The target is the Smad FHA domain-containing protein from Tetraselmis sp. GSL018.

Target sequence: MGKSQNNQPILRLCVCEGPCSGLEAAKQSAKFLAGRRKNLGFCISDSTISERHAEFSWSGEVYKLKDLGSSNGTFLNGKAVSSGEFVQLSDQDMVRLGLDTLIRVEINPPPSSMDEKTVEEFLQADVELLKQRILRRGDVICQLLRSEASEALQSMDLNGRDAAG

Starting minibinder: GIRKAVNDNIRDSRKMMRKIVRRLEREIRKASGKERKKNKKLLRALKRELRGIDRFLMAFKRIIFALVSIVDGIRTGKIDPNN

A model of the two together, with the target as the first chain:
């Protein structure tokens, strides 16, 4: 009970798209900010990102994300995050800051005693982790696709009305 | 975009697969006798399972890329979802 409450997993942020594509950070802080400002815990040189754009924090049980009133918004798996409200982060989530920067979230499990496992046990754990990550990334991809499809249909509706001559 | 996310998933998953295989191969080298034979059998079973996972990744890519193409067509006016 208490031991698991004290184990904070490592939060890894991987910029997959945007002017800083390839930028990575590994964090285990209780709280840090992301934004364009250089002294932040996660500094991203993207002009569409606010100086202090978003906050990442550990609640003792989960990582959370909060938009800090950014100019161009924060999106979790394609869905806008309301400014000032915390949303839970999960492994393989995709976070967009501003217009261009897309970040993959990786939440590694806390260290465990792998030295006590048989070959069969650690193999099963490795394969299960692989499967779980594939499925979670697949689910996020589907969420992103749903978001883009909704936007495309809404845009077609507006263009169709404009082009009805 | 989404196509990149799909390709990244495949690349990263294949990297994990290689790490899992290499870890088991190290255990085979450490082991002897019955344990080594058992671990070699596990390696064959692992490779079969990983091939199945890779086939799933390829099938997922085909489906998602087709759907992205449809969405792209709607966005550019080449496809009318009402027809």
């Amino acid at each position: 009970m208490g031991k698991s409450q004290n184990n904070q997993p490592i939060l890894r942020l991987c910029v997959c798209e945007g002017p800083c594509s390839g930028l990575e950070a590994a964090k285990q802080s209780a709280k840090f900010l992301a934004g364009r400002r250089k002294n932040l815990g996660f500094c991203i040189s993207d002009s569409t990102i606010s100086e202090r754009h978003a906050e990442f924090s550990w609640s003792g049980e989960v990582y959370k994300l909060k938009d800090l009133g950014s100019s161009n918004g924060t999106f979790l798996n394609g869905k806008a995050v309301s400014s000032g409200e915390f949303v839970q982060l999960s492994d393989q989530d995709m976070v967009r800051l501003g217009l261009d920067t897309l970040i993959r979230v990786e939440i590694n499990p806390p260290p465990s005693s792998m030295d006590e496992k048989t070959v069969e046990e650690f193999l099963q754990a490795d394969v299960e982790l692989l499967k779980q990550r594939i499925l979670r990334r697949g689910d996020v991809i589907c969420q992103l696709l749903r978001s883009e499809a909704s936007e495309a249909l809404q845009s077609m509706d507006l263009n169709g009305r404009d082009a009805a001559g | 975009g989404i196509r990149k996310a799909v390709n990244d998933n495949i690349r990263d998953s294949r990297k994990m697969m290689r790490k899992i295989v290499r870890r088991l191969e190290r255990e085979i080298r450490k082991a002897s006798g019955k344990e080594r034979k058992k671990n070699k059998k596990l390696l064959r079973a692992l490779k079969r399972e990983l091939r199945g996972i890779d086939r799933f990744l390829m099938a997922f890519k085909r489906i998602i890329f087709a759907l992205v193409s449809i969405v792209d067509g709607i966005r550019t006016g080449k496809i009318d979802p009402n027809n």

Every structure here is a prediction, and all that is said about binding is inferred from those models, with nothing measured.

Carrying Ile20 to Leu, the first mutant probably binds no differently from the starting design. This residue, on the binder's first helix, keeps the target's Asp126 but trades Leu130 for Val127. That looks like an even exchange of hydrophobic contacts, and Ile20 stays.

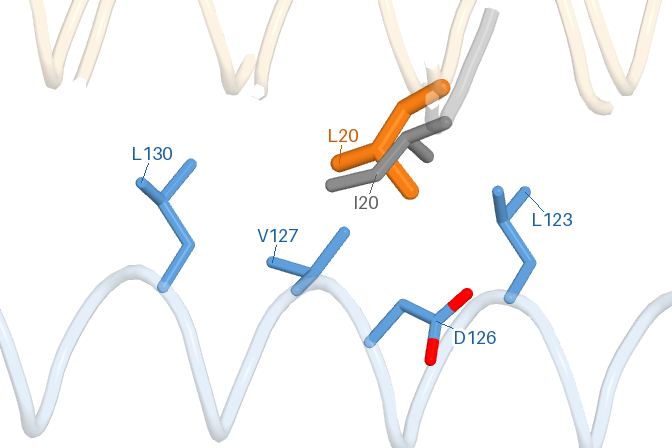
Ile20 to Leu near the target's Leu123, Asp126, Val127 and Leu130, with the old side chain gray, the new one orange and target residues blue. Each close-up shows one of several predicted models, with close polar atoms joined by dashes; the description keeps to bonds found in a majority of the models.

Compared with the best design so far, the mutant with Leu24 to Phe shows no change in predicted affinity. The ring reaches the target's Val119 as well as Leu123, but the binder's Glu27 loses the target's Phe122, perhaps cancelling the benefit. Leu24 stays.

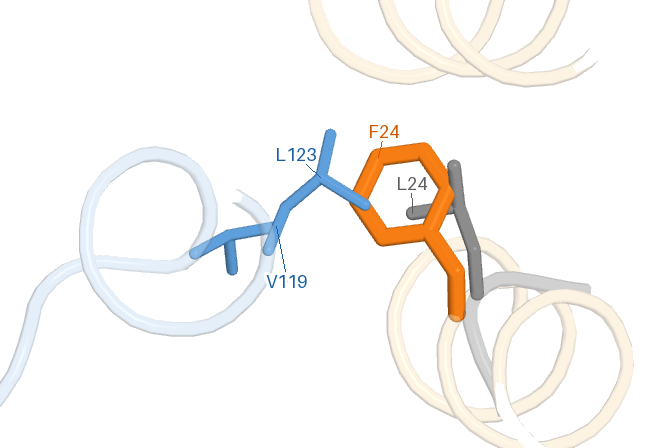
Leu24 to Phe, with the target's Val119 and Leu123.

The edit Ile64 to Met, on the binder's second helix, is predicted to favor binding. Isoleucine touches only the target's Ile141, while methionine adds Cys142 and Leu145. A longer, flexible side chain seems to fill this hydrophobic stretch better, and the mutant becomes the best design so far.

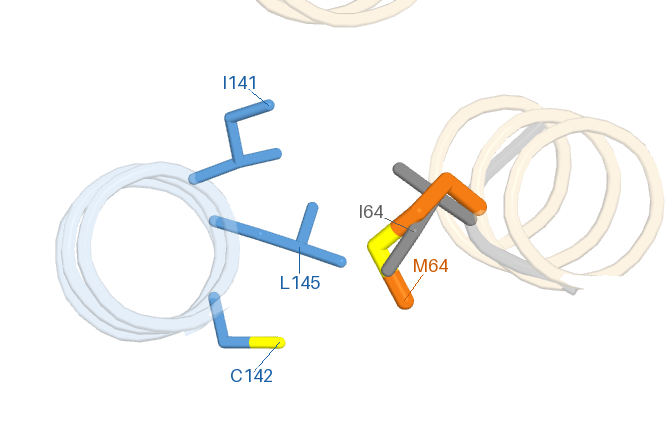
Ile64 to Met, with the target's Ile141, Cys142 and Leu145.

With Glu27 to Met, the modelled binder underperforms the best design so far. Either side chain rests against the target's Val119 and Phe122. Other contacts come and go, including the loss of the salt bridge from the binder's Lys38 to the target's Glu120, so the cost may be indirect. Glu27 stays.

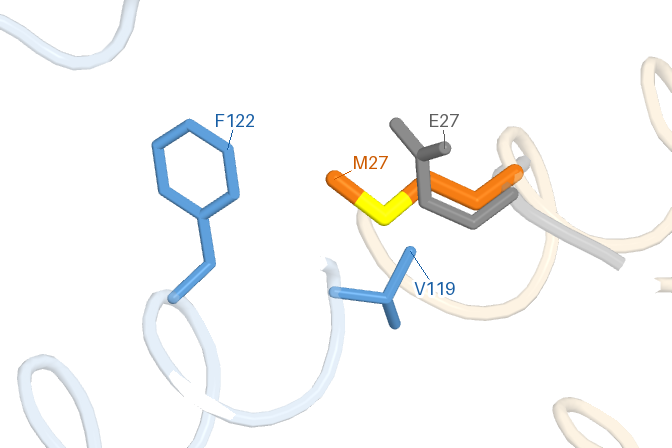
Glu27 to Met, with the target's Val119 and Phe122.

The computed outcome of Asn9 to Leu together with Val68 to Ala is an improvement. Asn9 meets only the target's Arg137, whereas leucine also lies against Ile134 and Ile141, nonpolar neighbors that should suit it. The binder's Ile2 gains Ile141 too, and residue 68 only grazes the target's Leu145 in either form. Neither edit is tested alone, so credit can't be assigned, and both are carried forward.

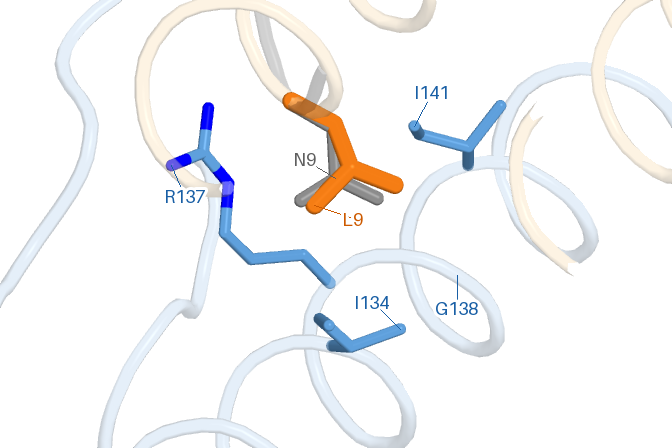
Asn9 to Leu, with the target's Ile134, Arg137, Gly138 and Ile141.

Carrying Leu24 to Phe and Lys38 to Arg, the mutant is probably a weaker binder than the best design so far. Phenylalanine firms up faint contacts with the target's Val119 and Leu123, while arginine, like lysine, hardly reaches Glu120. These contacts don't explain the drop, and neither edit is kept.

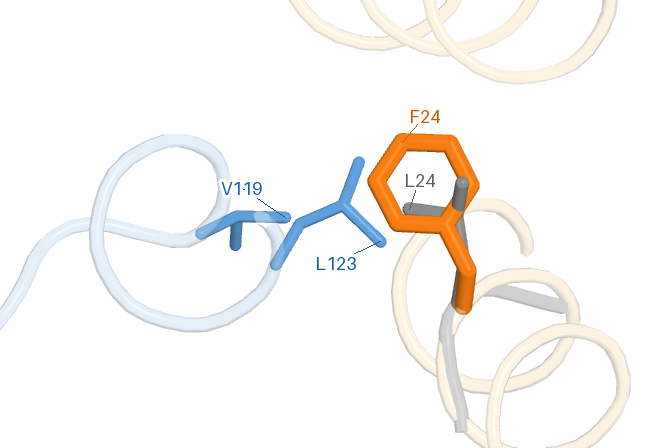
Leu24 to Phe, with the target's Val119 and Leu123.

Against the best design so far, Met16 to Phe gives no change in expected affinity. The ring keeps the target's Leu130 and adds Leu129. Either hydrophobic side chain apparently serves, so Met16 remains.

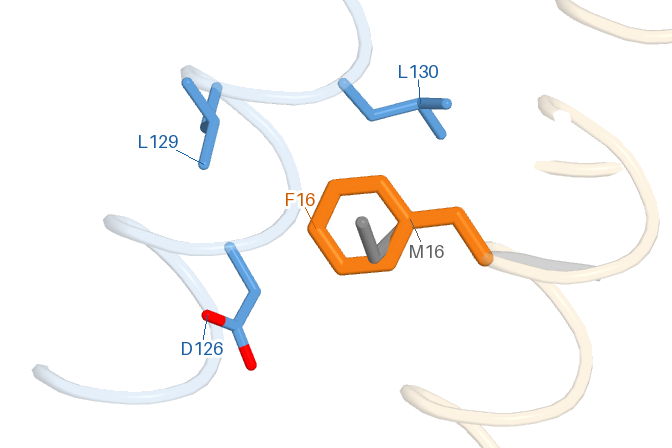
Met16 to Phe, with the target's Asp126, Leu129 and Leu130.

Ser13 to Ile is strongly unfavorable for predicted binding. Isoleucine adds the target's Leu130 to serine's contact with Ile134, but the binder's Leu9 loses Ile134 and its Ile20 loses Val127. My inference is that the branched side chain crowds a tight spot and displaces its neighbors. Ser13 stays.

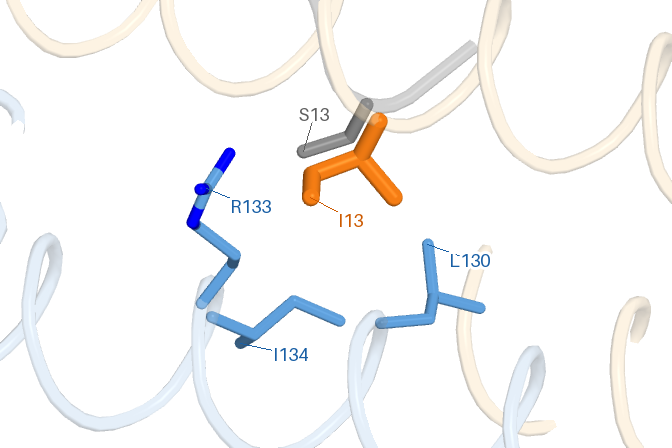
Ser13 to Ile, with the target's Leu130, Arg133 and Ile134.

With Ile2 to Trp and Val6 to Trp, the modelled mutant performs like the best design so far. Trp2 keeps the target's Leu145 and hydrogen bonds to Glu148, but gives up Ile141 and Leu144. Trp6 adds Gly138 to Ile141. Meanwhile the binder's Phe56 and Phe60 lose contacts, so the big rings seem merely to redistribute the packing. Neither is adopted.

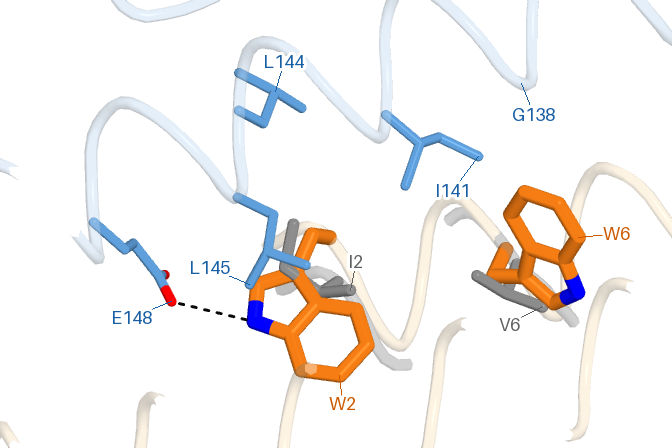
Ile2 to Trp and Val6 to Trp, with the target's Gly138, Ile141, Leu144, Leu145 and Glu148.

The result of Glu27 to Leu is a predicted loss of binding. Leucine touches the target's Val119 just as glutamate does, while the binder's Ile20 loses Val127 and Leu130, and its Leu46 loses Leu123. As with methionine, the damage may lie in the surrounding packing, and the edit is dropped.

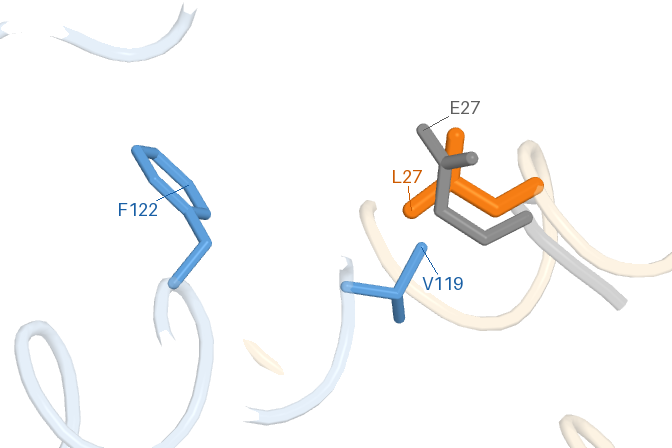
Glu27 to Leu, with the target's Val119 and Phe122.

Carrying Asp12 to Glu and Glu27 to Arg, the mutant is probably a much weaker binder than the best design so far. Glu12 retains the salt bridges to the target's Arg104 and Arg137 but no longer nestles against Arg137. Arg27 adds the target's Phe122 to Val119, and the binder's Ile20 loses Val127. Either edit could be responsible, and both are discarded.

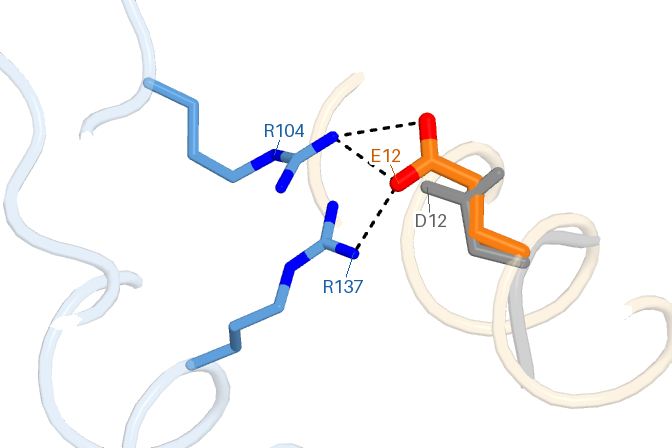
Asp12 to Glu, with the target's Arg104 and Arg137.

Compared with the best design so far, the mutant with Arg23 to Glu and Leu42 to Val shows a large loss of predicted affinity. Arg23 lies against the target's Phe122 and forms a salt bridge with Asp126. Glutamate gives up both and puts like charges together. Val42 still touches the target's Glu120, though the binder's Ile20 and Leu46 each lose a contact. Repulsion is a plausible cause but isn't isolated, and neither edit is kept.

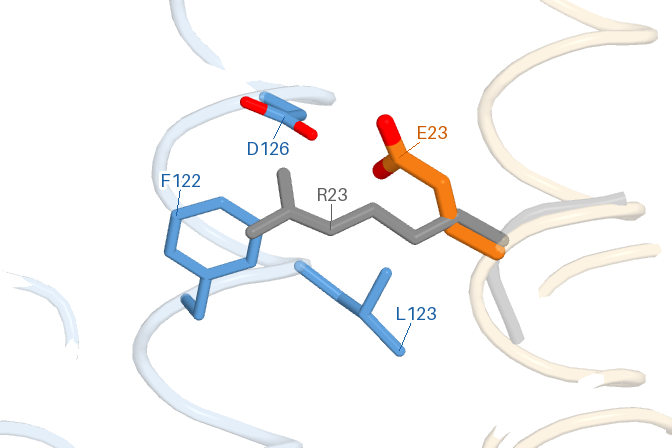
Arg23 to Glu, with the target's Phe122, Leu123 and Asp126.

Leu46 to Phe is computed to be unfavorable for binding. The ring extends from the target's Leu123 to Gln124 and Val127, yet the binder's Ile20 loses Leu130. The added bulk may disturb how the two binder helices sit on the target, so Leu46 stays.

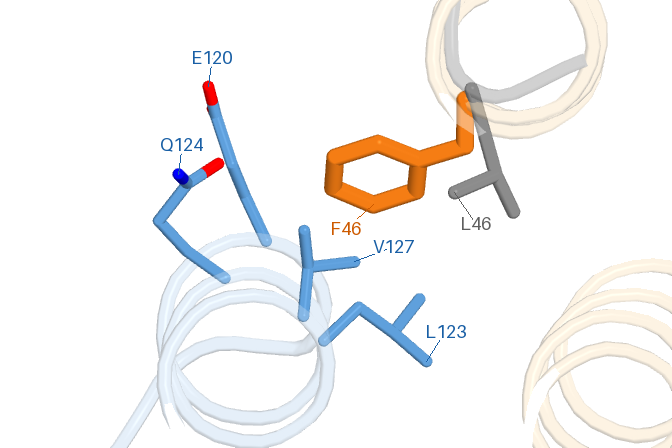
Leu46 to Phe, with the target's Glu120, Leu123, Gln124 and Val127.

With Asp12 to Tyr and Asn39 to Ser, the modelled binder falls far short of the best design so far. Tyrosine lies along the target's Arg133 and Arg137 but can't replace aspartate's salt bridges to Arg104 and Arg137. Ser39 lets go of the target's Val119, and the binder's Leu57 loses Ile134. The missing charge probably matters, though the serine may contribute too. Both edits are dropped.

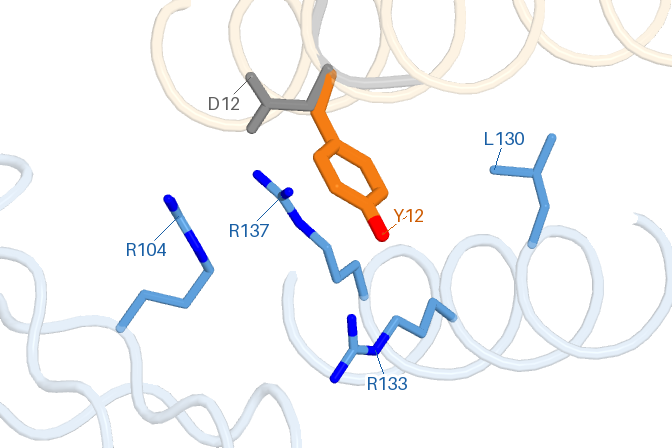
Asp12 to Tyr, with the target's Arg104, Leu130, Arg133 and Arg137.

The predicted outcome of Ala5 to Leu is an improvement. Alanine touches only the target's helical Ile141, while leucine also reaches Met94 and Leu102 on its strands. Linking these hydrophobic surfaces apparently outweighs the loss of Ile141 by the binder's Phe60, and this mutant becomes the best design so far.

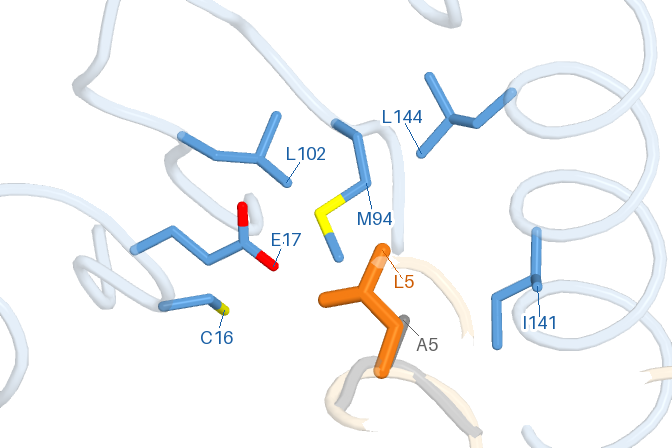
Ala5 to Leu, with the target's Cys16, Glu17, Met94, Leu102, Ile141 and Leu144.

Carrying Asn39 to Gln, the mutant probably binds no differently from the best design so far. Both amides touch the target's Val119, so the extra length finds no new partner, and the binder's Leu24 loses Leu123. Asn39 remains.

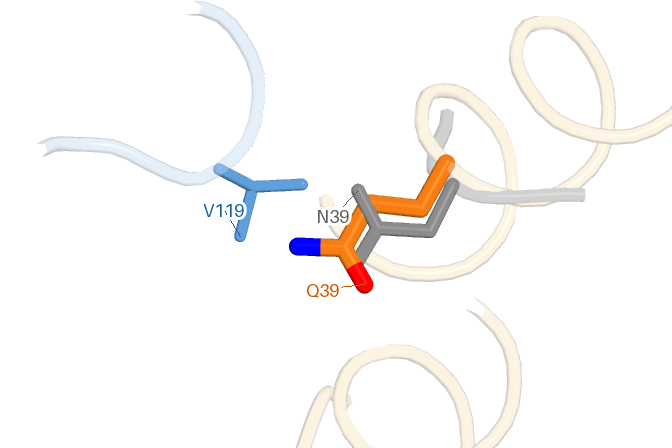
Asn39 to Gln, with the target's Val119.

Against the best design so far, Leu9 to Tyr with Glu27 to Val shows no change in computed affinity. Tyrosine keeps leucine's partners, adds the target's Gly138 and hydrogen bonds to the backbone of Ile134. Valine holds the target's Val119 but loses Phe122. The edits could each be neutral or could offset one another, and neither is adopted.

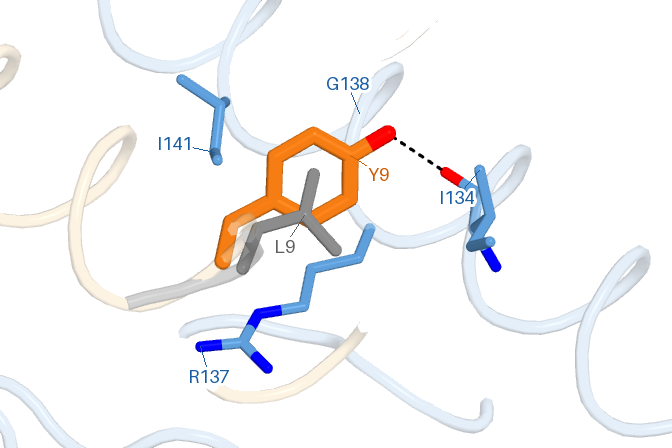
Leu9 to Tyr, with the target's Ile134, Arg137, Gly138 and Ile141.

Leu5 to Gln with Ala68 to Thr is predicted to be unfavorable for binding. Glutamine keeps the target's Met94, Leu102 and Ile141 and adds a hydrogen bond to Glu17, while residue 68 still only brushes Leu145. Placing an amide among hydrophobic residues may cost more than that bond returns, although threonine can't be ruled out. Both edits are discarded.

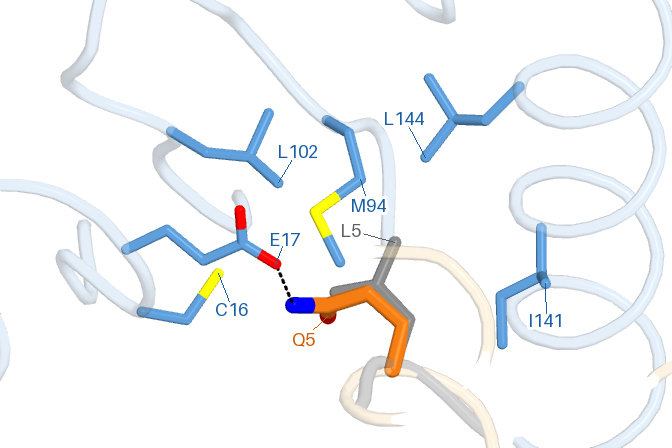
Leu5 to Gln, with the target's Cys16, Glu17, Met94, Leu102, Ile141 and Leu144.

The best design overall combines Ala5 to Leu, Asn9 to Leu, Ile64 to Met and Val68 to Ala. Its modelled interface is confident, and it is predicted to bind far better than the starting design.

Final sequence: GIRKLVNDLIRDSRKMMRKIVRRLEREIRKASGKERKKNKKLLRALKRELRGIDRFLMAFKRIMFALASIVDGIRTGKIDPNN

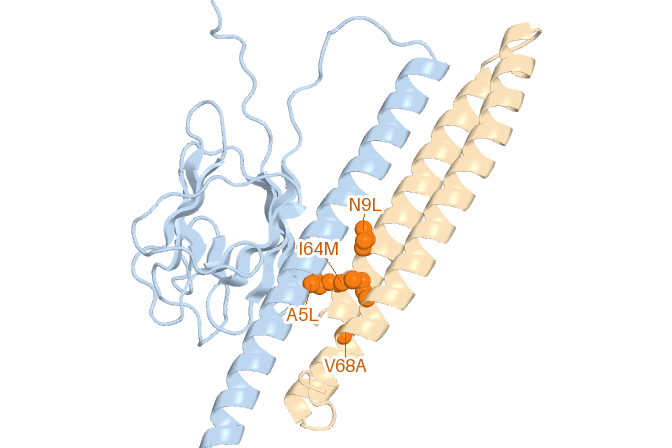
The final complex, with the target pale blue, the binder pale orange and side chains that differ from the start as orange spheres.

For this target, the predictions favor two binder helices covering its long, largely hydrophobic helical face, with the gains clustered around the target's Ile141. The clearest preferences are leucine at binder position 5, reaching the target's Met94 and Leu102, and methionine at 64, reaching Cys142 and Leu145. Leucine at 9 also appears to fit, though it arrives paired with Ala68. Farther along, the binder's Met16, Ile20, Leu24 and Leu46 supply medium-sized hydrophobic contacts from the target's Leu123 to Leu130.

The models also favor retaining the binder's Asp12 opposite the target's Arg104 and Arg137, and its Arg23 opposite Asp126, although that evidence comes from double mutants. Position 13 seems to need a small side chain, and nothing tried at 27 improves on glutamate. They argue against branched bulk at 13, a ring at 46 and, less certainly, a polar side chain at 5. None of the mutants that add aromatic rings improves predicted binding, even when the rings touch more of the target.